# Nanobody variants at a helical surface of ERIC2_c34560

An arginine, long and positively charged, stands among the aromatic and polar side chains of a helical surface on the target, the Paenibacillus UPF0342 protein ERIC2_c34560. Variants of a nanobody (VHH) binder are compared against this surface. Nothing is measured in a laboratory: structures and outcomes alike are computed predictions.

Target sequence: MNVHDKAHELARAIQESQEFREYKRCKEETDADPDTKRMLSDFRQRQFELQTKMFSGEEMNQEEADKIEKLYEVLNMNPAISRYFAAEQGFTVLMDDIQRITFGPVEELIRDSKAADEQ

Starting nanobody: EVQLVESGGGLVQPGGSLRLSCAASGFRSFFFSGIGWVRRAPGKGEELVAYILPSDGYTDYADSVKGRFTISADISKNTAYLQMNSLRVEDTAVYYCAKSENFLSPRLVHWGQGTLVTVSS

Backbone model:
Amino acid sequence: MNVHDKAHELARAIQESQEFREYKRCKEETDADPDTKRMLSDFRQRQFELQTKMFSGEEMNQEEADKIEKLYEVLNMNPAISRYFAAEQGFTVLMDDIQRITFGPVEELIRDSKAADEQ
Amino acid sequence: EVQLVESGGGLVQPGGSLRLSCAASGFRSFFFSGIGWVRRAPGKGEELVAYILPSDGYTDYADSVKGRFTISADISKNTAYLQMNSLRVEDTAVYYCAKSENFLSPRLVHWGQGTLVTVSS
Repeated sequence: MNVHDKAHELARAIQESQEFREYKRCKEETDADPDTKRMLSDFRQRQFELQTKMFSGEEMNQEEADKIEKLYEVLNMNPAISRYFAAEQGFTVLMDDIQRITFGPVEELIRDSKAADEQ
Repeated sequence: EVQLVESGGGLVQPGGSLRLSCAASGFRSFFFSGIGWVRRAPGKGEELVAYILPSDGYTDYADSVKGRFTISADISKNTAYLQMNSLRVEDTAVYYCAKSENFLSPRLVHWGQGTLVTVSS
């Protein structure tokens, strides 16, 4: 058994998966539309501003919270953005599962080593 | 479990440059996560200085570093970078790489150990 050959087979299987193909399609659609791209960027900027305020200890007032909620509602009404979010989530789940499978043995080895040390 | 390892810190003169690296151990991809650089100076709180979301190409910066710092990611190496130019004494801090759980959540929940940057003549 050649580990590298199996890794290449996995990469091909990922590429042929429905999750990857749907993600790629949705990403290409959103990247090609300037208005959609700007809506996503605006949403990300608002998320960044929120994160920055949380680090500085500032409280987000109700007006700011309403603006972010409204932007999210607008994004969800855009079918291309909604499909992109769903596709990205689906592909993320696939990749998380693959990571769990591939790294599980090493994580278990490390966990067993810690348990032995504590005895 | 995600482990993040920062490197590239050190001592540099004002006006100098440094490039910080953040490598994820394990197979957790940066592609689906927000990655941020957070700094903590002595006697000060934490400041999110730069953020990138590789999946949609978004970047943003704190006003204090805008125009001087550049965040980037090399997905094939699962590594994020912070290029720091025109460094000032007030940039002295421990710099932490941090990552969100996924692309929809802005909350940075996985943290590295930090790398010290000292800007002094």

Each round compares an edit with the parent, the best design up to that point. Residues are numbered sequentially along each chain, without an antibody numbering scheme.

## CDR2 and CDR1

Basically, the CDR2 edit D56→E pushes predicted binding upward. The starting design cannot be placed on the target reliably, so there are no earlier contacts to compare. Binder E56 rests against target R44 and Y84 and forms a salt bridge with the arginine, despite the like charge of target E88 nearby. Glutamate's extra methylene may let the carboxylate reach its partner. This variant becomes the parent.

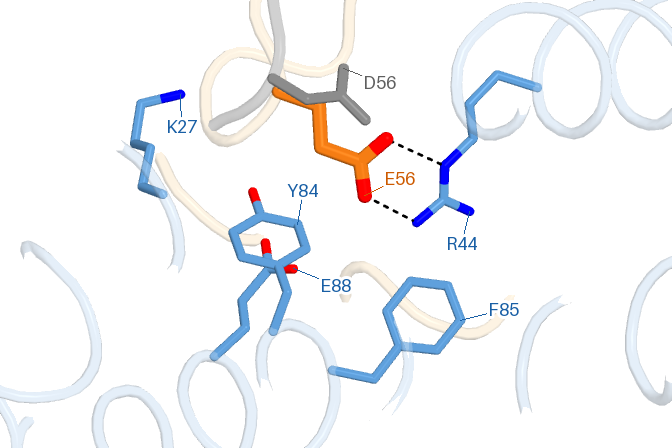
Binder edit D56→E, with the old side chain in gray, the new one in orange, and target K27, R44, Y84, F85 and E88 in blue. Throughout, dashed lines are the polar contacts of just the one model drawn; only those that persist from model to model count as bonds in the text.

The complex between the target and the R28→T variant is predicted to be about as tight as the parent's. Arginine and threonine alike only graze target Q99 from this CDR1 position, which suggests that the long, charged side chain contributes little in this parent. The edit is not kept.

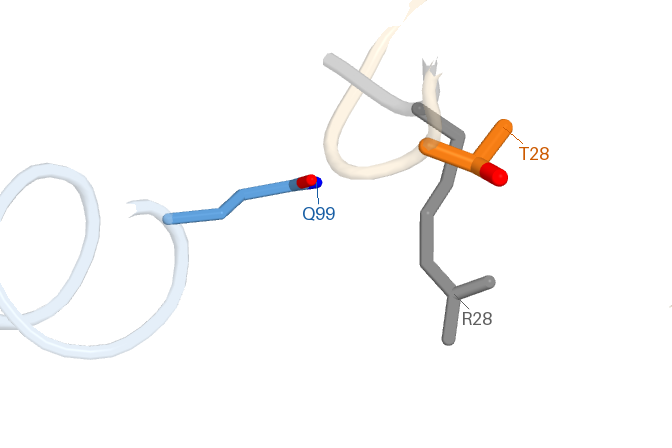
Binder edit R28→T beside target Q99.

The binder is altered by S55→Y, and its modelled grip on the target is thereby greatly loosened. In the parent, this CDR2 serine makes a backbone hydrogen bond with target K27 and also bonds to target E88. With tyrosine, no dependable binding arrangement emerges. A bulky, rigid ring may not fit where the loop meets the target. Serine stays.

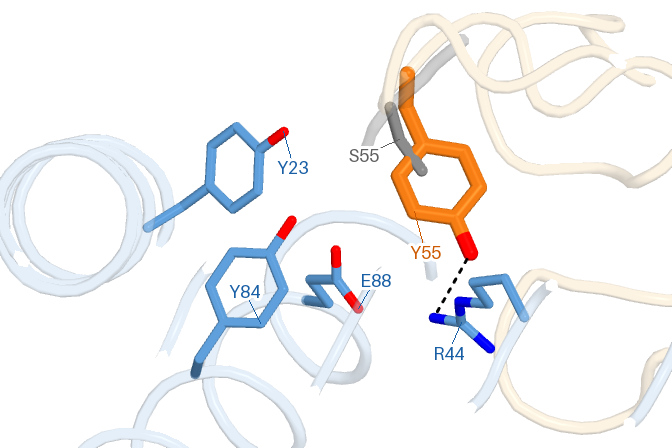
Binder edit S55→Y with target Y23, R44, Y84 and E88.

## CDR3 and CDR2 around target R44 and E88

The next round evaluates F103→S in CDR3, and the result is a tighter predicted binder than the parent. The phenylalanine leans on target E88 and makes a backbone hydrogen bond with target R44. Serine keeps that bond, adds a backbone bond with target Q47, and hydrogen-bonds to E88. A hydroxyl plausibly suits that carboxylate better than a nonpolar ring does.

Elsewhere, binder E56 gains a hydrogen bond to target Y84, while binder L104 and P106 settle against target Y72 and I68, respectively. Binder S55 loses its bond to target E88, and binder E56 gives up its packing against target R44 but keeps the salt bridge. The edit is carried forward.

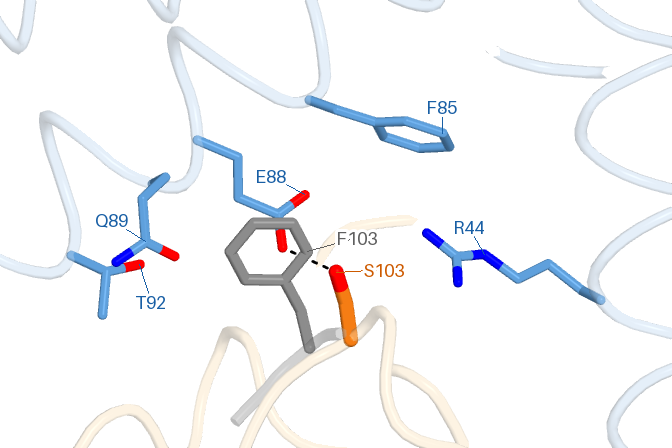
Binder edit F103→S with target R44, F85, E88, Q89 and T92.

Under E56→Q, computed affinity for the target goes down sharply. Glutamine still hydrogen-bonds to target Y84 and gains a bond to target E88, but loses the salt bridge with target R44 and the contact with target L40. Binder S55 also shifts its bonding from target K27 to Y23 and E88. Since the side chains are similar in size, the charge pairing probably outweighs any repulsion from E88. Glutamate is retained.

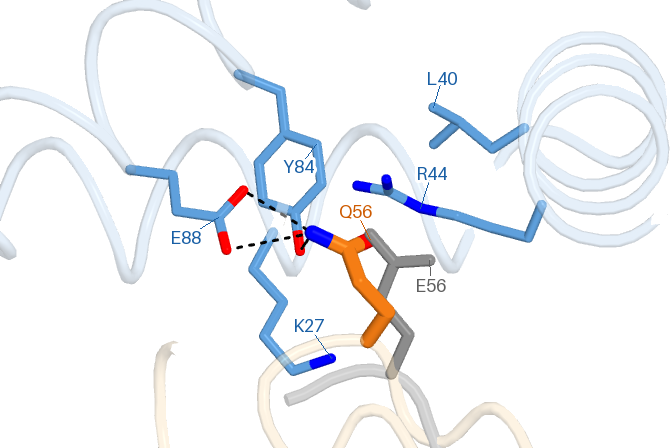
Binder edit E56→Q with target K27, L40, R44, Y84 and E88.

In effect, L104→F moves predicted binding neither up nor down. Both side chains lie against target Y72 and F85. The ring also reaches target Q89, but the backbone hydrogen bond with target Q47 disappears, as do some contacts made by binder R28, E56 and Y58. Gains and losses may cancel, and the parent keeps leucine.

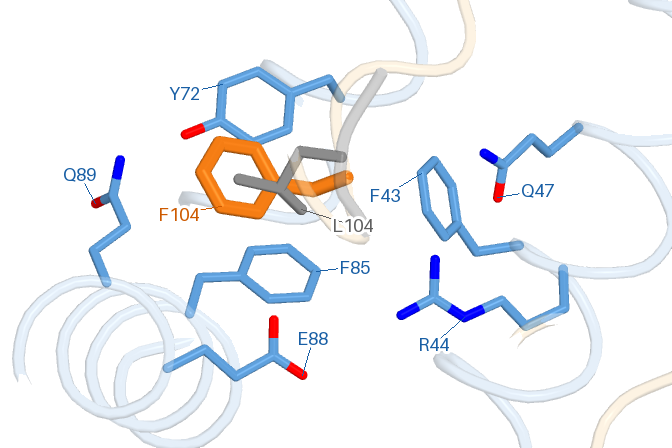
Binder edit L104→F with target Q47, Y72, F85 and Q89 among its neighbours.

The S103→A variant is expected to bind the target less tightly than the parent does. Alanine preserves the backbone bond with target R44 but loses the bonds to target E88 and Q47. Hydrogen bonds from binder R28, E56 and L104 also lapse. Small size alone thus seems insufficient, and the hydroxyl probably helps organize the surrounding polar contacts. Serine remains.

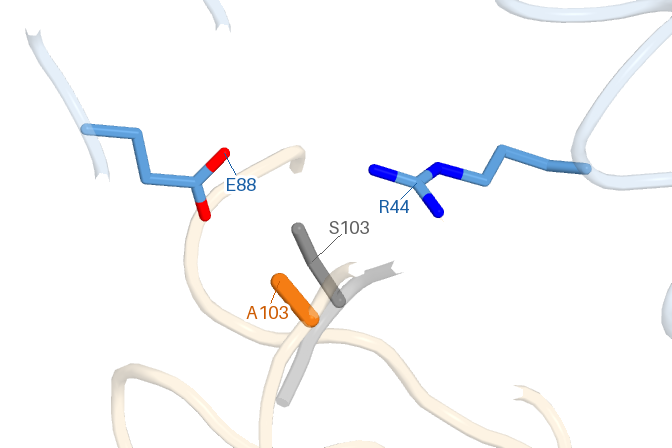
Binder edit S103→A with target R44 and E88.

## The flank around target Y23

With the binder altered by S55→E, its predicted grip stays much as it was. The backbone hydrogen bond with target K27 survives. CDR1 rearranges, with binder R28 and F31 meeting target M95 while giving up a backbone bond to target Q99 and contact with target Y23, respectively. Position 55 apparently accommodates a longer, flexible side chain more readily than the tyrosine ring. The parent is unchanged.

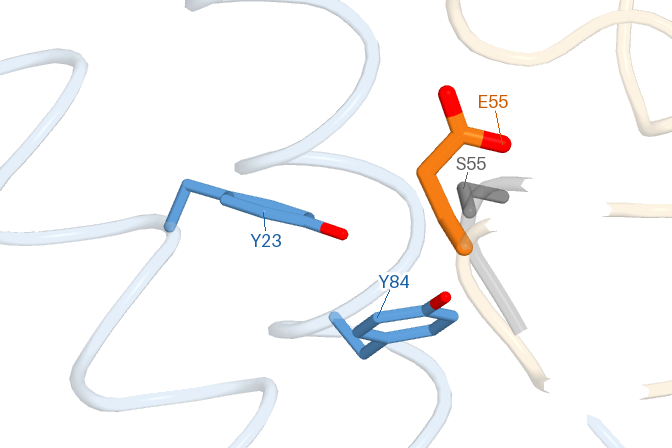
Binder edit S55→E with target Y23 and Y84.

The edit under evaluation is F32→L, and the resulting binder is modelled to be about as tight as the parent. The CDR1 phenylalanine contacts target Y23, E88, F91 and T92, whereas leucine reaches only E88 and T92. Neighbouring binder F31 picks up target F91, which may compensate for the smaller side chain. The edit is set aside.

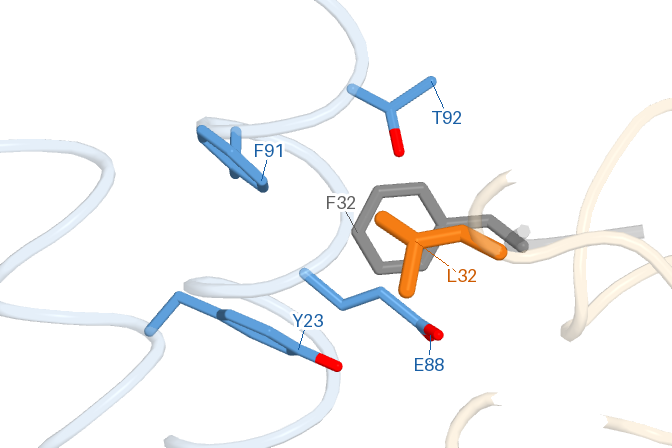
Binder edit F32→L with target Y23, E88, F91 and T92.

## Along the target helix from R44 to F55

Under R107→S, predicted affinity holds roughly steady. The CDR3 arginine lies against target M54, while serine merely brushes target Q51. The arginine makes no salt bridge with the target here, and its contact with methionine appears dispensable. The parent stands.

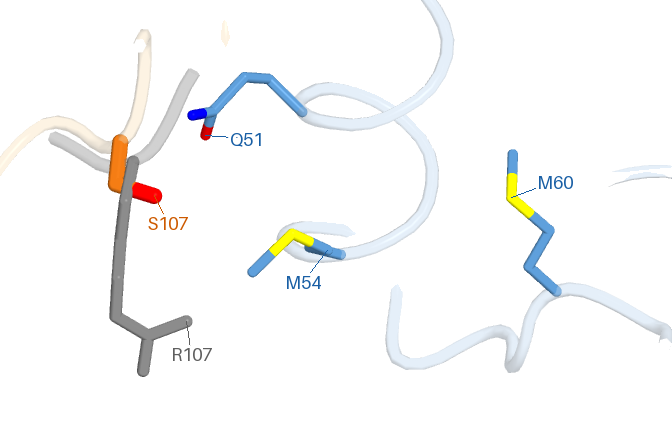
Binder edit R107→S with target Q51, M54 and M60.

Essentially, L104→I leaves computed binding where it is. Isoleucine reproduces both the backbone bond with target Q47 and the nonpolar contact with target Y72 and F85, so this aromatic patch seems to accept several hydrophobic shapes. Binder Y58 loses its hold on target Q45 without evident cost. Leucine is kept.

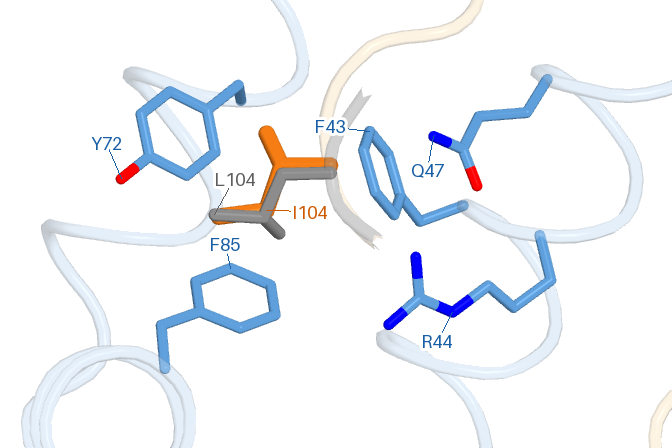
Binder edit L104→I with target F43, R44, Q47, Y72 and F85.

The complex of the target with the Y58→Q variant is predicted to be far weaker than the parent's. This CDR2 tyrosine lies across target R44 and Q45 and hydrogen-bonds to the backbone of Q45, whereas glutamine touches only R44. Because the Q45 contacts vanish harmlessly in the preceding round, their loss is an incomplete explanation. The broad ring against the arginine may be what matters. Tyrosine stays.

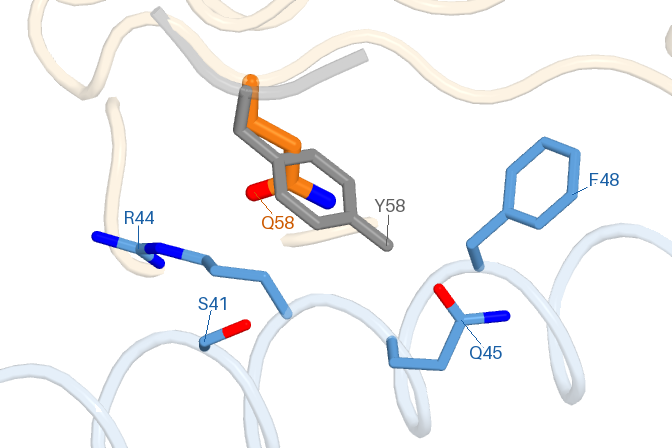
Binder edit Y58→Q with target S41, R44, Q45 and F48.

The binder is altered by L108→W, which leaves its expected grip about the same. The CDR3 leucine sits against target F55. Tryptophan keeps that contact and spreads onto target Q51, while binder L104 gains contact with target F43. The added surface brings no clear benefit, and the edit is not adopted.

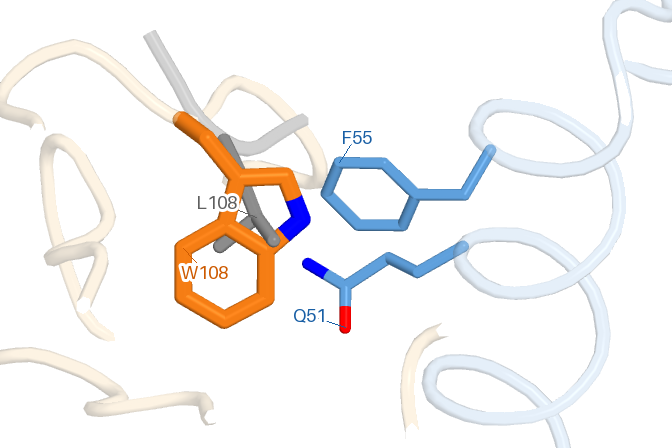
Binder edit L108→W with target Q51 and F55.

This round evaluates S105→N, and the variant is predicted to bind about as tightly as the parent. Serine only skims target Q47, and asparagine makes no lasting contact, consistent with a CDR3 side chain that has little role at the interface. Binder R28 loses a backbone bond with target Q99 and binder P106 leaves target I68, with no apparent penalty. The parent carries on.

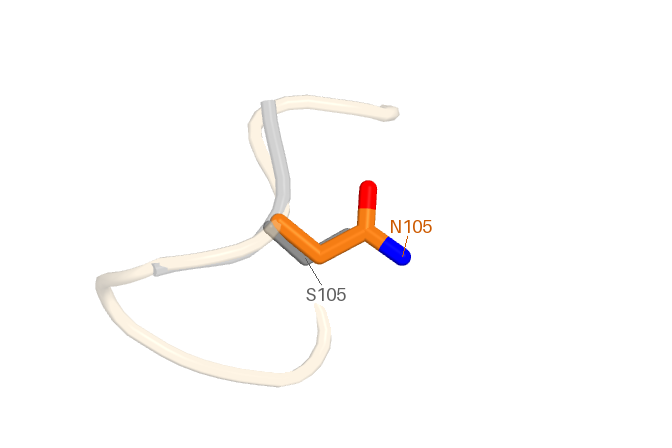
Binder edit S105→N, with no target residue near enough to be drawn.

Under G34→N, modelled affinity for the target goes up. The CDR1 glycine has no persistent target contact, and asparagine comes only into faint contact with target Q47, so the contacts do not explain the gain. Replacing a flexible glycine might steady the loop, but this is conjecture. The variant becomes the parent.

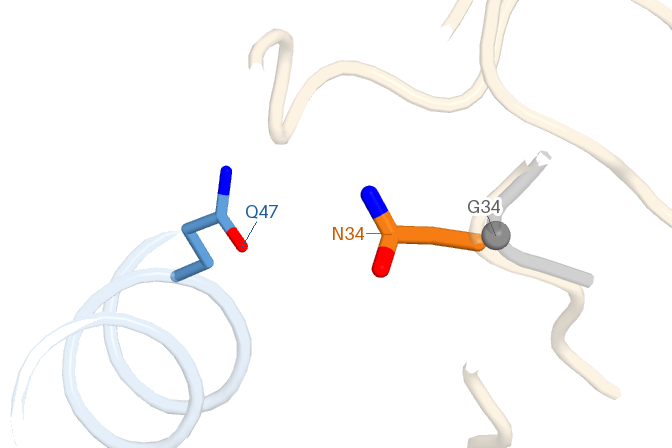
Binder edit G34→N beside target Q47.

Put simply, Y58→L pushes predicted binding steeply downward. In this parent, tyrosine rests on target R44 and Q45 without the earlier hydrogen bond. The leucine variant cannot be positioned with confidence. Together with the glutamine result, this suggests that neither a branched hydrophobe nor a polar amide replaces the flat aromatic side chain. Tyrosine is retained.

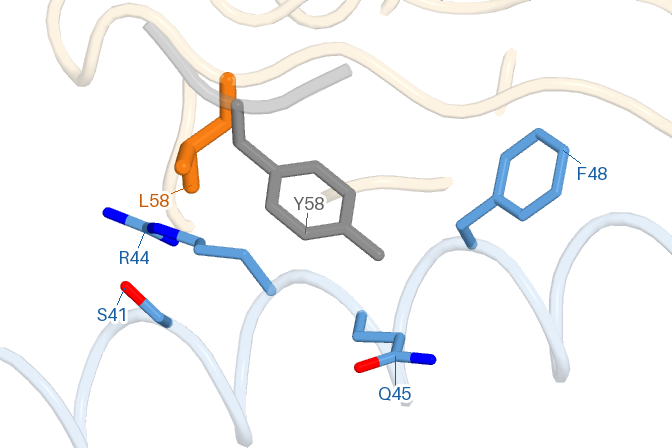
Binder edit Y58→L with target S41, R44, Q45 and F48.

The complex between the target and the L108→F variant is computed to be about as tight as the parent's. Both residues contact target F55, and phenylalanine exchanges leucine's backbone hydrogen bond with target Q51 for packing against that residue. As with tryptophan, a larger hydrophobe seems tolerated but unnecessary. Leucine remains.

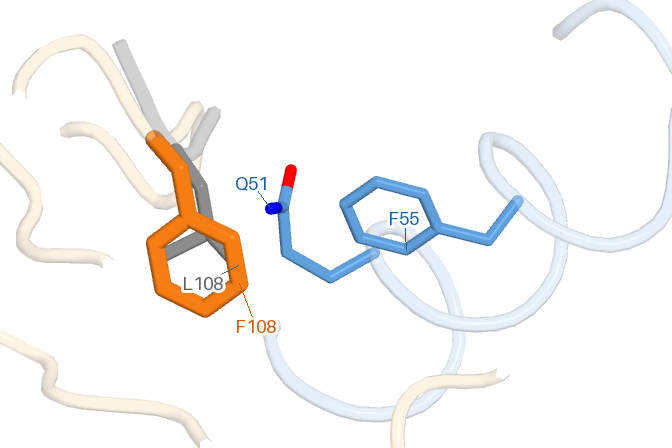
Binder edit L108→F with target Q51 and F55.

## The whole interface

The best design overall carries G34→N/D56→E/F103→S. Its predicted binding is far better than that of the starting design, and its interface is modelled with moderate confidence.

Final nanobody: EVQLVESGGGLVQPGGSLRLSCAASGFRSFFFSNIGWVRRAPGKGEELVAYILPSEGYTDYADSVKGRFTISADISKNTAYLQMNSLRVEDTAVYYCAKSENSLSPRLVHWGQGTLVTVSS

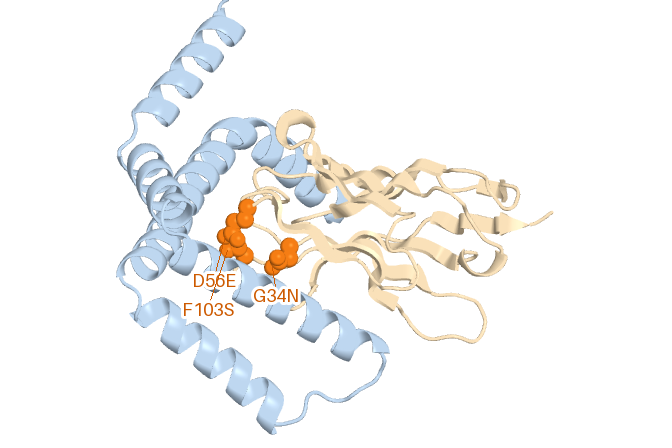
The whole final complex, with the target in pale blue, the binder in pale orange, and the side chains that differ from the start as orange spheres.

The predictions favor a binder that surrounds target R44 and satisfies the polar groups near it. Binder position 56 does best with glutamate, which appears to supply both the reach and the charge for a salt bridge. Position 58 prefers tyrosine, lying against target R44 and Q45. Position 103 prefers serine, whose hydroxyl can bond to target E88 while backbone bonds engage target R44 and Q47. Asparagine is favored over glycine at binder position 34, for reasons that remain unclear.

Hydrophobic contacts around this centre are more permissive. Leucine, isoleucine or phenylalanine serves at binder position 104 against target Y72 and F85, and leucine, phenylalanine or tryptophan serves at 108 against target F55. Binder framework residues V38, E46, L48 and W111 also cover F55, and binder L48, Y51 and D60 meet target F48, although these positions are untested. The edits at binder positions 28, 32, 105 and 107 make little predicted difference.

On the binder, the predictions disfavor shortening or neutralizing E56, replacing Y58 with glutamine or leucine, putting phenylalanine or alanine at 103, and placing tyrosine at 55. They favor matching charge, hydrogen bonding and shape around the target's arginine over adding bulk to the surrounding hydrophobic contacts.